# Mutations in an antibody Fv modelled against YqfC

The binder covers a surface of the Bacillota sporulation protein YqfC made of several strands and the short loops beside them. The binder is an antibody Fv, numbered sequentially along each chain. All structures and outcomes are computed, so each change in binding is a prediction rather than a measurement.

Target sequence: MVGEKEGKRWQQVAADFFELPREIILDLPRLTLIGKMQCLLENHRGVIEYTSERVRIAVNDGEIVIRGESLVIRCLASEEISIDGTICSIHYEG

Starting design: VH: QVQLVQSGAEVKKPGASVKVSCKASGYTSTSLLLHWVRQAPGQRLEWMGDIFINTGFPGYNQKFKGRVTITRDTSASTAYMELSSLRSEDTAVYYCARDGHAAFGSWGQGTLVTVSS VL: DIVMTQSPLSLPVTPGEPASISCRSRQSLLYLDGLNFVAWYLQKPGQSPQLLIYKASNRASGVPDRFSGSGSGTDFTLKISRVEAEDVGVYYCFQRDVQPNTFGGGTKLEIK

Modelled complex:
């Protein structure tokens, strides 16, 4: 089974969720925000770049780019990355 | 089961460098984060740094800034830790460990590095 | 650097009796998500460390249920409900909530 590009078709992914193989669903990145102060990213493919203004993180089919001020990676783990700071924007780039 | 096999023991003189390897096998994860931890005789464990094998991004404990370099060879699933400007207090067992659940679930067998004049 | 202070430093225990090991951070590790990336390891004589507990309270695969972890913020505890002879070694707590990652000083568990 091959993961698919997720683009802007969230309704299609949600409509297909009922039938998606479990291993594809478990490979999708999951980002949780607490306000503008913290985010937790699960199912990542590793850090590409880290500065106090930008964190770039590889995911299954692209990158997640977090921009902000005073960004600190609190926990850098294989299943999850926790980032604190002032988060200004988040981009999913494929 | 992930297995981590490290290179053999080394004896070095002060001022030299050492490069320890850690080969990972038996893993199926889409990412591999390997850590380096050392333990001097009778001392606590000390985290040195890590590397994502897939991206090559290293992280370092600032205590070792300028002396430690962590690299990898993705095709061999191998990480390397090089420690330069060795001192007698760098005598320790050096471990690699695989990250899992924000902890170190698999450990290499350890590599004794002895620094003596 | 976050200093993780363990107590006691040495813990002689009669087999079959409970044991409790404390780990305290000098600085609060309270976060908005309620997570603490604290782990416990056992290092038996002559061996590499082995993981017992991750994320403060989760047992690692293959770890007997007599081991349990608890705590948050500044105070973390490892409990062994009934100590067995194979439990001897040095126990280390470990935090990844604040870089650089740091270990406690260790608690040597011995059979008396």
């Amino acid at each position: 089974m091959v993961g698919e590009k997720e683009g802007k078709r969230w309704q299609q992914v949600a409509a297909d969720f009922f039938e998606l193989p479990r291993e594809i669903i478990l490979d999708l990145p999951r980002l949780t925000l607490i306000g503008k102060m913290q985010c937790l990213l699960e199912n990542h493919r590793g850090v590409i770049e880290y500065t106090s203004e930008r964190v770039r993180i590889a995911v299954n089919d692209g990158e997640i780019v977090i921009r902000g001020e005073s960004l600190v990676i609190r926990c850098l783990a294989s299943e999850e990355i926790s980032i604190d700071g002032t988060i200004c924007s988040i981009h999913y780039e494929g | 089961q992930v297995q981590l096999v490290q290179s053999g023991a080394e004896v070095k003189k002060p001022g030299a460098s050492v490069k320890v390897s850690c080969k990972a096998s038996g893993y199926t994860s889409t990412s591999l984060l390997l850590h380096w931890v050392r333990q001097a005789p009778g001392q606590r464990l000390e985290w040195m740094g890590d590397i994502f094998i897939n991206t090559g991004f290293p992280g370092y404990n600032q205590k070792f800034k300028g002396r430690v370099t962590i690299t990898r060879d993705t095709s061999a699933s191998t990480a390397y830790m090089e420690l330069s400007s060795l001192r007698s207090e760098d005598t320790a067992v050096y471990y690699c460990a695989r990250d899992g659940h924000a902890a170190f679930g698999s450990w290499g067998q350890g590599t004794l590095v002895t620094v003596s004049s | 650097d976050i200093v993780m202070t363990q107590s006691p430093l040495s813990l002689p225990v009669t087999p079959g009796e409970p044991a409790s090991i404390s780990c305290r951070s000098r600085q609060s590790l309270l976060y908005l998500d309620g997570l603490n990336f604290v782990a416990w390891y056992l290092q038996k004589p002559g061996q590499s460390p082995q993981l017992l507990i991750y994320k403060a309270s989760n047992r690692a695969s293959g770890v007997p249920d007599r081991f349990s972890g608890s705590g948050s913020g500044t105070d973390f505890t490892l409990k062994i409900s009934r100590v067995e002879a194979e439990d001897v070694g040095v126990y280390y707590c470990f935090q990844r909530d604040v870089q650089p990652n740091t270990f406690g000083g260790g608690t040597k568990l011995e059979i008396k």

Binder residues are labelled heavy or light, and unlabelled residues are the target's. At the start, heavy CDR-H1 and CDR-H2 cover H44 to Y50, CDR-H3 meets A77 to E79, and the light chain lies mainly around R74 and C75. Each candidate is built on and compared with the reference, the best design up to that point.

## Heavy F52->Y and light Y31->D

With heavy F52->Y and light Y31->D, the binder is predicted to bind less strongly. In the reference, heavy F52 in CDR-H2 rests against H44, G46, V47 and L76, and light Y31 in CDR-L1 against R74. The candidate has no reliable pose, so its contacts cannot explain the loss. The reference stands.

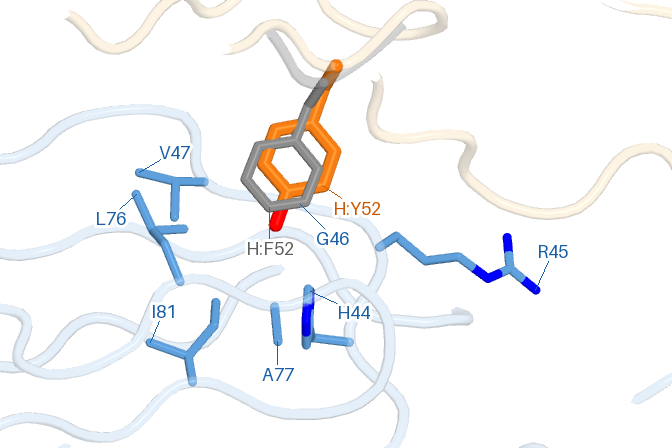
Heavy F52->Y is overlaid on the reference pose near H44, G46, V47 and L76, with the old side chain gray, the new one orange and target residues blue. Throughout, dashed lines are the polar contacts of just the one model drawn; a bond that most other predictions lack is treated as absent in the text.

## Heavy D50->Y and light R96->H

The binder carrying heavy D50->Y and light R96->H is predicted to outperform the reference. Heavy D50 in CDR-H2 has no stable target contact, whereas tyrosine reaches L76, a nonpolar partner plausibly better suited to a ring than a carboxylate. In CDR-L3, light H96 keeps the hydrogen bond to the L76 backbone but gives up arginine's packing on C75 and A77. Light L32 also leaves I34, and light D33 stops packing on Q38. Both mutations enter the reference.

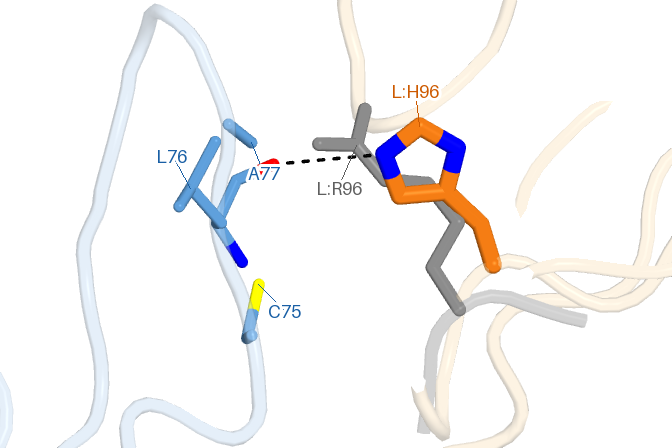
Light R96->H is shown with C75, L76 and A77.

## Heavy L32->F and heavy F57->L

For heavy L32->F with heavy F57->L, predicted binding moves downward. Heavy F57 in CDR-H2 spans V47, E49 and Y50, while leucine reaches only V47, which suggests that a broad ring fits this strand better. In CDR-H1, heavy L32 has no lasting contact and its replacement only grazes S78, although heavy L33 gains a backbone hydrogen bond there. Neither mutation is kept.

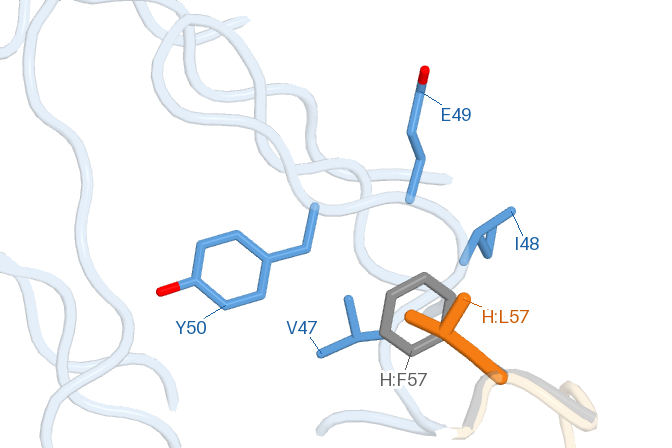
Heavy F57->L is shown with V47, I48, E49 and Y50.

## Heavy L32->T and heavy F52->M

Modelling suggests that heavy L32->T with heavy F52->M costs a great deal of affinity. No dependable pose emerges. Heavy L32 makes no steady contact in the reference, so the likelier cause is the exchange of the well-packed heavy F52 ring for a flexible chain. The reference is unchanged.

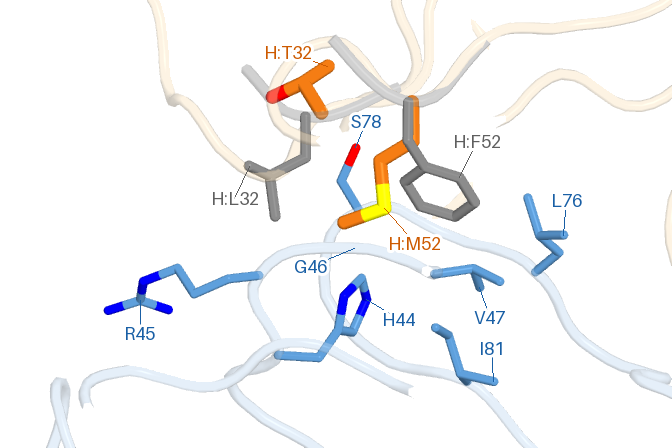
Heavy F52->M and heavy L32->T are overlaid on the reference pose near H44, V47, L76 and S78.

## Heavy F57->I and light L29->Q

The binder is changed by heavy F57->I and light L29->Q, and a large impairment is predicted. Isoleucine touches I48 instead of V47, E49 and Y50, and light Q29 in CDR-L1 loses leucine's faint contact with R74. Heavy L32 gains a backbone hydrogen bond to S78, but heavy D99 loses its own, and light H96 no longer bonds to L76. The disturbance thus appears to spread across the interface. The candidate is discarded.

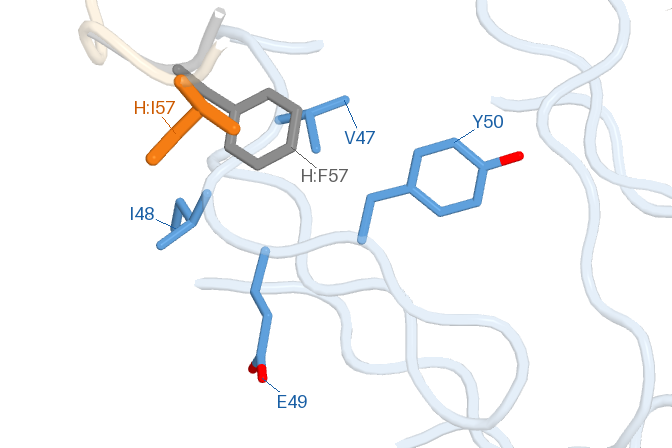
Heavy F57->I is shown with V47, I48, E49 and Y50.

## Heavy Y50->K and light L32->Y

The predicted affinity of the heavy Y50->K, light L32->Y variant decreases. The binder adopts a different pose, in which heavy K50 forms a salt bridge with E63 in place of tyrosine's packing on L76. Light Y32 in CDR-L1 brushes R67, where leucine lay against M37. The new ion pair belongs to another binding mode and says little about the original site. The reference stays.

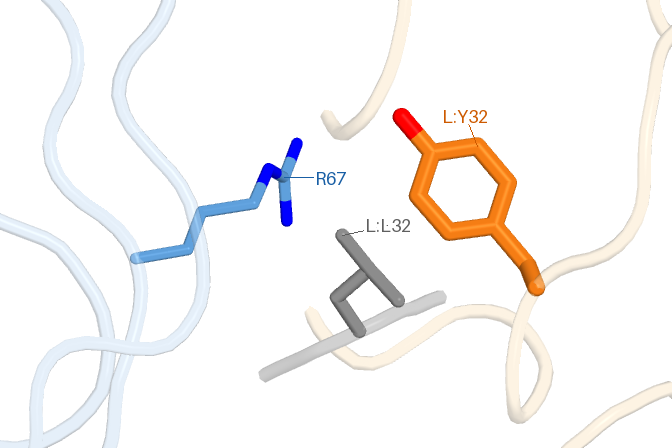
Light L32->Y is shown near R67, with the previous binder laid onto the new pose.

## Heavy F52->R and heavy F57->Y

If the binder takes heavy F52->R and heavy F57->Y, it is expected to bind far less strongly. The model cannot place it with confidence. A charge at heavy position 52 may be ill suited to V47 and L76, but the hydroxyl added at heavy position 57 cannot be judged separately. Both phenylalanines remain.

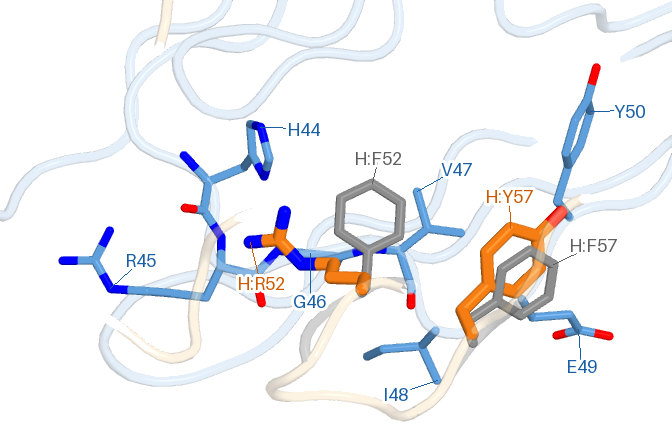
Heavy F52->R and heavy F57->Y are overlaid on the reference pose beside H44 to Y50.

## Heavy F57->N and light L32->G

Carrying heavy F57->N and light L32->G, the binder falls far short of the reference in predicted binding. Its pose is uncertain. Both mutations remove nonpolar bulk, from the V47 to Y50 stretch and from M37 respectively, which may leave too little surface to hold it. Neither is carried forward.

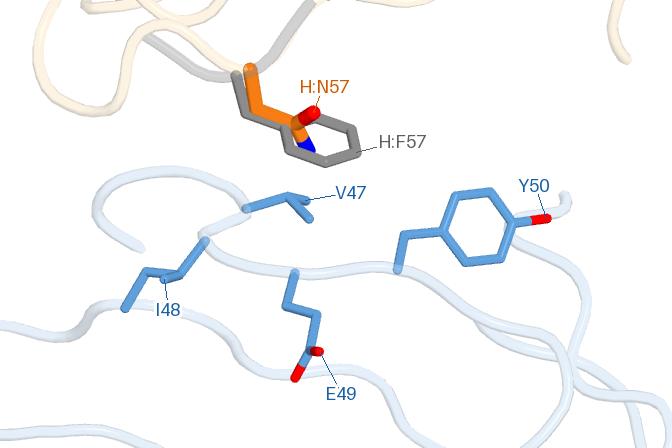
Heavy F57->N is shown with V47, I48, E49 and Y50.

## Heavy F57->R and light L32->V

For heavy F57->R with light L32->V, the predicted direction is steeply downward. Arginine could in principle pair with E49, but no trustworthy pose supports this. The loss of the heavy F57 ring and the shorter side chain facing M37 may both contribute. The reference holds.

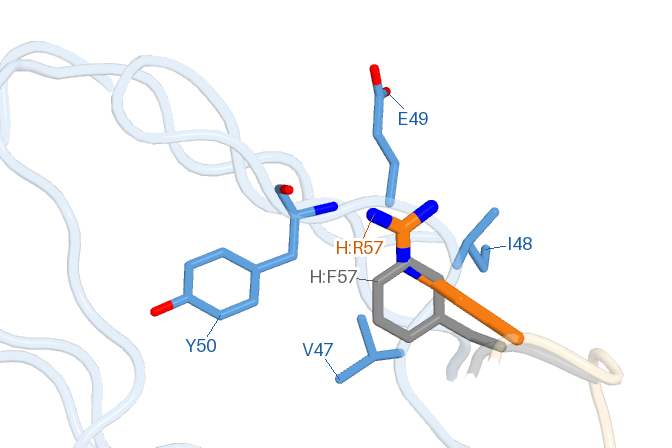
Heavy F57->R is overlaid on the reference pose beside V47 to Y50.

## Light L32->W and light D97->F

Modelling suggests that the binder gains affinity upon light L32->W and light D97->F. Tryptophan lies against I34 and L40 in place of leucine's M37. In CDR-L3, light F97 replaces a salt bridge to R74 with packing against it, as aromatic rings often do with arginine. Light D33 also loses its salt bridge to R74, while light Y31 gains S82. The added packing appears to outweigh the lost ion pairs, and this candidate becomes the reference.

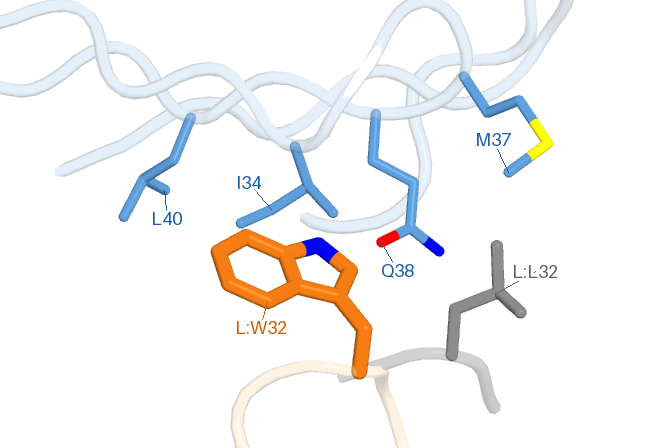
Light L32->W is shown with I34, M37, Q38 and L40.

## Heavy T30->E and heavy Y50->M

Heavy T30->E and heavy Y50->M are introduced, and the computed result is impaired binding. Heavy T30 in CDR-H1 packs on R45, which glutamate scarcely reaches despite its opposite charge. Methionine still meets L76, but heavy F57 loses I48, and light Y31 and light F97 both lose R74, hinting at a looser fit overall. The pair is dropped.

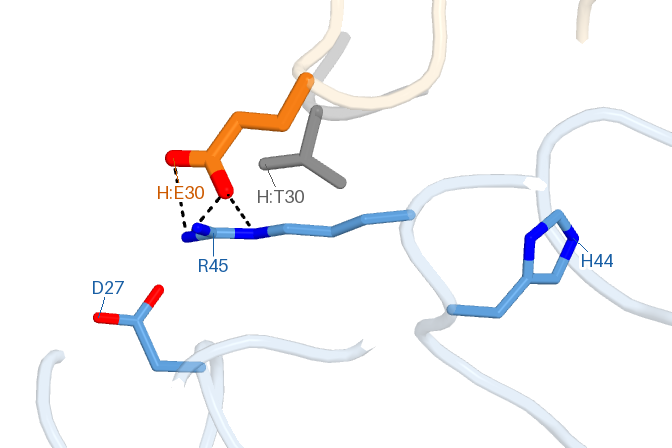
Heavy T30->E is shown with D27, H44 and R45.

## Heavy G100->K and light P100->L

The modelled affinity of the heavy G100->K, light P100->L variant increases. Direct contacts do not explain this: heavy K100 in CDR-H3 only skims E79, as glycine does, and light position 100 in CDR-L3 has no stable contact in either form. Nearby, light H96 gains packing on C75 and L76, and light V98 forms a backbone-to-backbone hydrogen bond with R74. CDR-L3 may therefore sit better, and lysine's charge may complement E79. Both mutations join the reference.

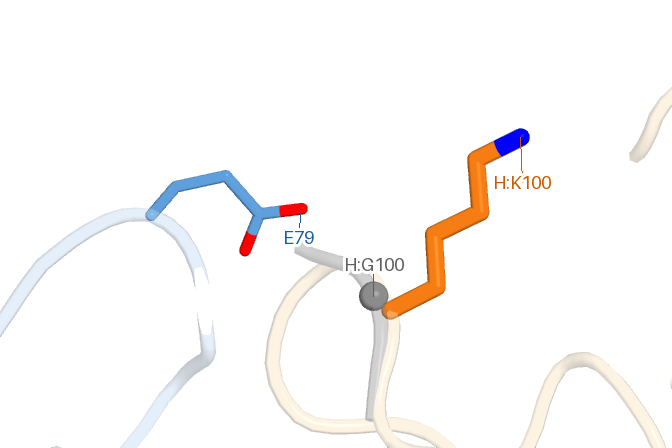
Heavy G100->K is shown with E79.

## Heavy T55->M and light W32->K

With heavy T55->M and light W32->K, the binder is predicted to bind much less strongly. Heavy T55 in CDR-H2 packs on G46 and V47 and hydrogen-bonds to the V47 backbone. Methionine has no hydroxyl for that bond and contacts G46 and A58 instead. Light K32 still touches Q38, but lacks the hydrogen bond to it and the I34 packing that tryptophan makes in this reference. Light Y31 picks up Q38, apparently without compensating. The reference is retained.

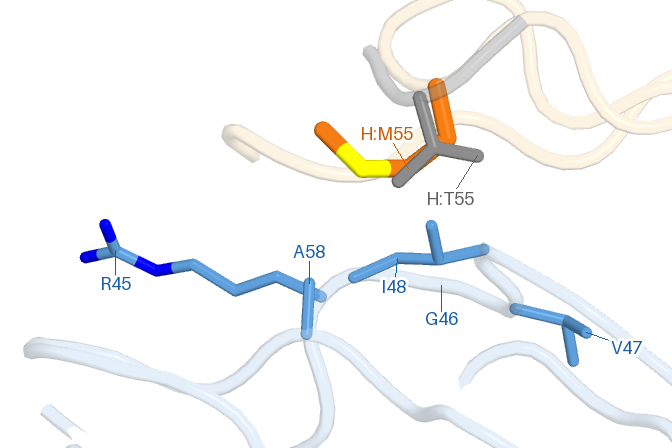
Heavy T55->M is shown with G46, V47 and A58.

## Heavy S31->D and heavy D99->N

The binder bearing heavy S31->D and heavy D99->N is expected to underperform the reference. In CDR-H1, aspartate loses serine's contact with R45. In CDR-H3, asparagine removes a like charge near E79, keeps A77 and the backbone-mediated bonds with S78, and adds a bond to the L76 backbone, but loses the one to the S78 side chain. Light W32 gains L40. Either mutation could account for the decline, and neither is adopted.

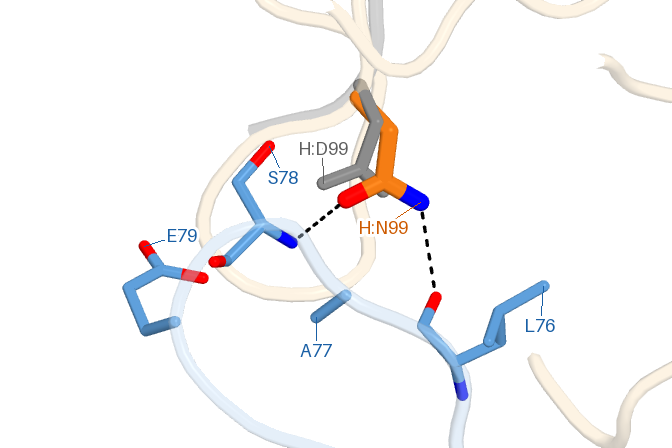
Heavy D99->N is shown with L76, A77, S78 and E79.

## Heavy L33->M and heavy F52->P

For heavy L33->M with heavy F52->P, predicted binding turns sharply downward. Methionine preserves the CDR-H1 packing on L76 and A77, whereas proline keeps only a marginal touch on V47 and vacates H44, G46 and L76. Light H96 also stops packing on L76, while light W32 gains L40 and light V98 gains C75. The missing ring is the likelier cause. The reference is unaltered.

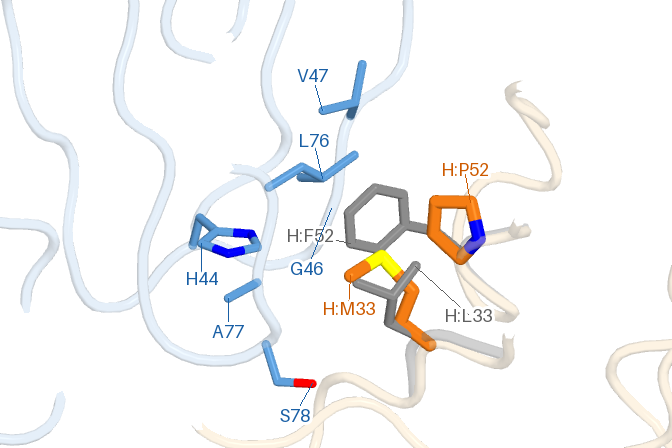
Heavy L33->M and heavy F52->P are shown with H44, G46, V47, L76 and A77.

## Heavy T30->D and heavy T55->V

Modelling indicates that heavy T30->D with heavy T55->V lowers affinity. Aspartate hardly touches R45, losing threonine's packing and hydrogen bond. Valine resembles threonine in shape but keeps only G46, consistent with the heavy T55 hydroxyl holding the loop against V47. The candidate is set aside.

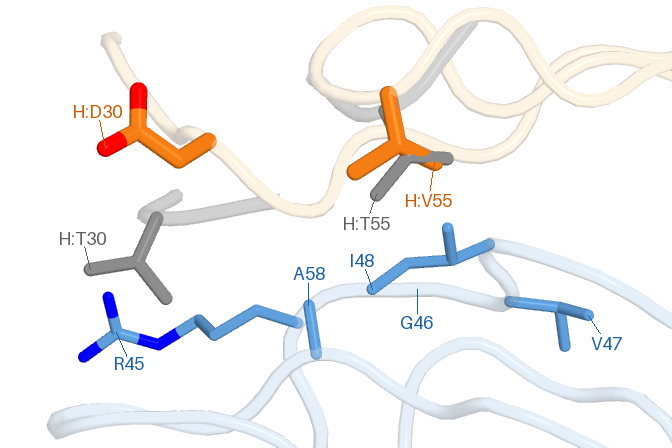
Heavy T55->V and heavy T30->D are shown with R45, G46 and V47.

## The final design and what the target favors

The best design carries heavy D50->Y and G100->K, and light L32->W, R96->H, D97->F and P100->L. It has a confidently modelled interface and is predicted to bind far better than the start.

Final design: VH: QVQLVQSGAEVKKPGASVKVSCKASGYTSTSLLLHWVRQAPGQRLEWMGYIFINTGFPGYNQKFKGRVTITRDTSASTAYMELSSLRSEDTAVYYCARDKHAAFGSWGQGTLVTVSS VL: DIVMTQSPLSLPVTPGEPASISCRSRQSLLYWDGLNFVAWYLQKPGQSPQLLIYKASNRASGVPDRFSGSGSGTDFTLKISRVEAEDVGVYYCFQHFVQLNTFGGGTKLEIK

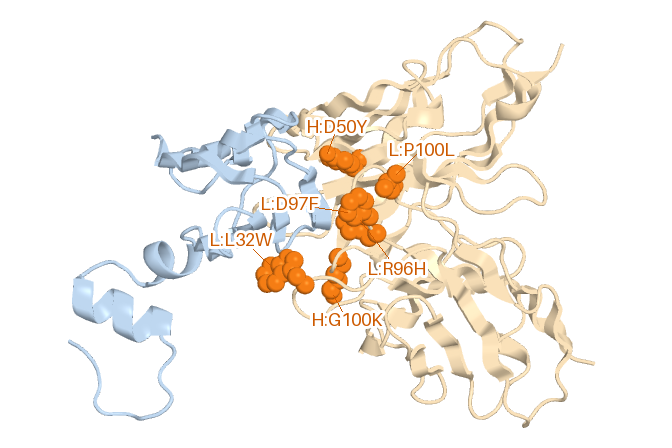
The final complex is shown with the target pale blue, the binder pale orange and the mutated side chains as orange spheres.

Because all mutations come in pairs, preferences at single positions are inferences. The predictions favor aromatic packing: heavy F52 across H44, G46, V47 and L76, heavy F57 along V47 to Y50, heavy Y50 on L76, light W32 at I34 and Q38, and light F97 with light Y31 at R74. They favor small hydroxyl side chains at heavy T30 and heavy S31 beside R45, and at heavy T55 against the V47 backbone. Heavy D99 at S78, and light H96 and light V98 along R74 to L76, add hydrogen bonds, with heavy K100 and light L100 retained nearby.

The predictions argue against replacing heavy F52 or heavy F57, even with tyrosine, and against removing the heavy T55 hydroxyl. Charge matching alone is also a poor guide: every candidate with a new acid beside R45 loses predicted affinity, while the one that trades salt bridges at R74 for packing gains it.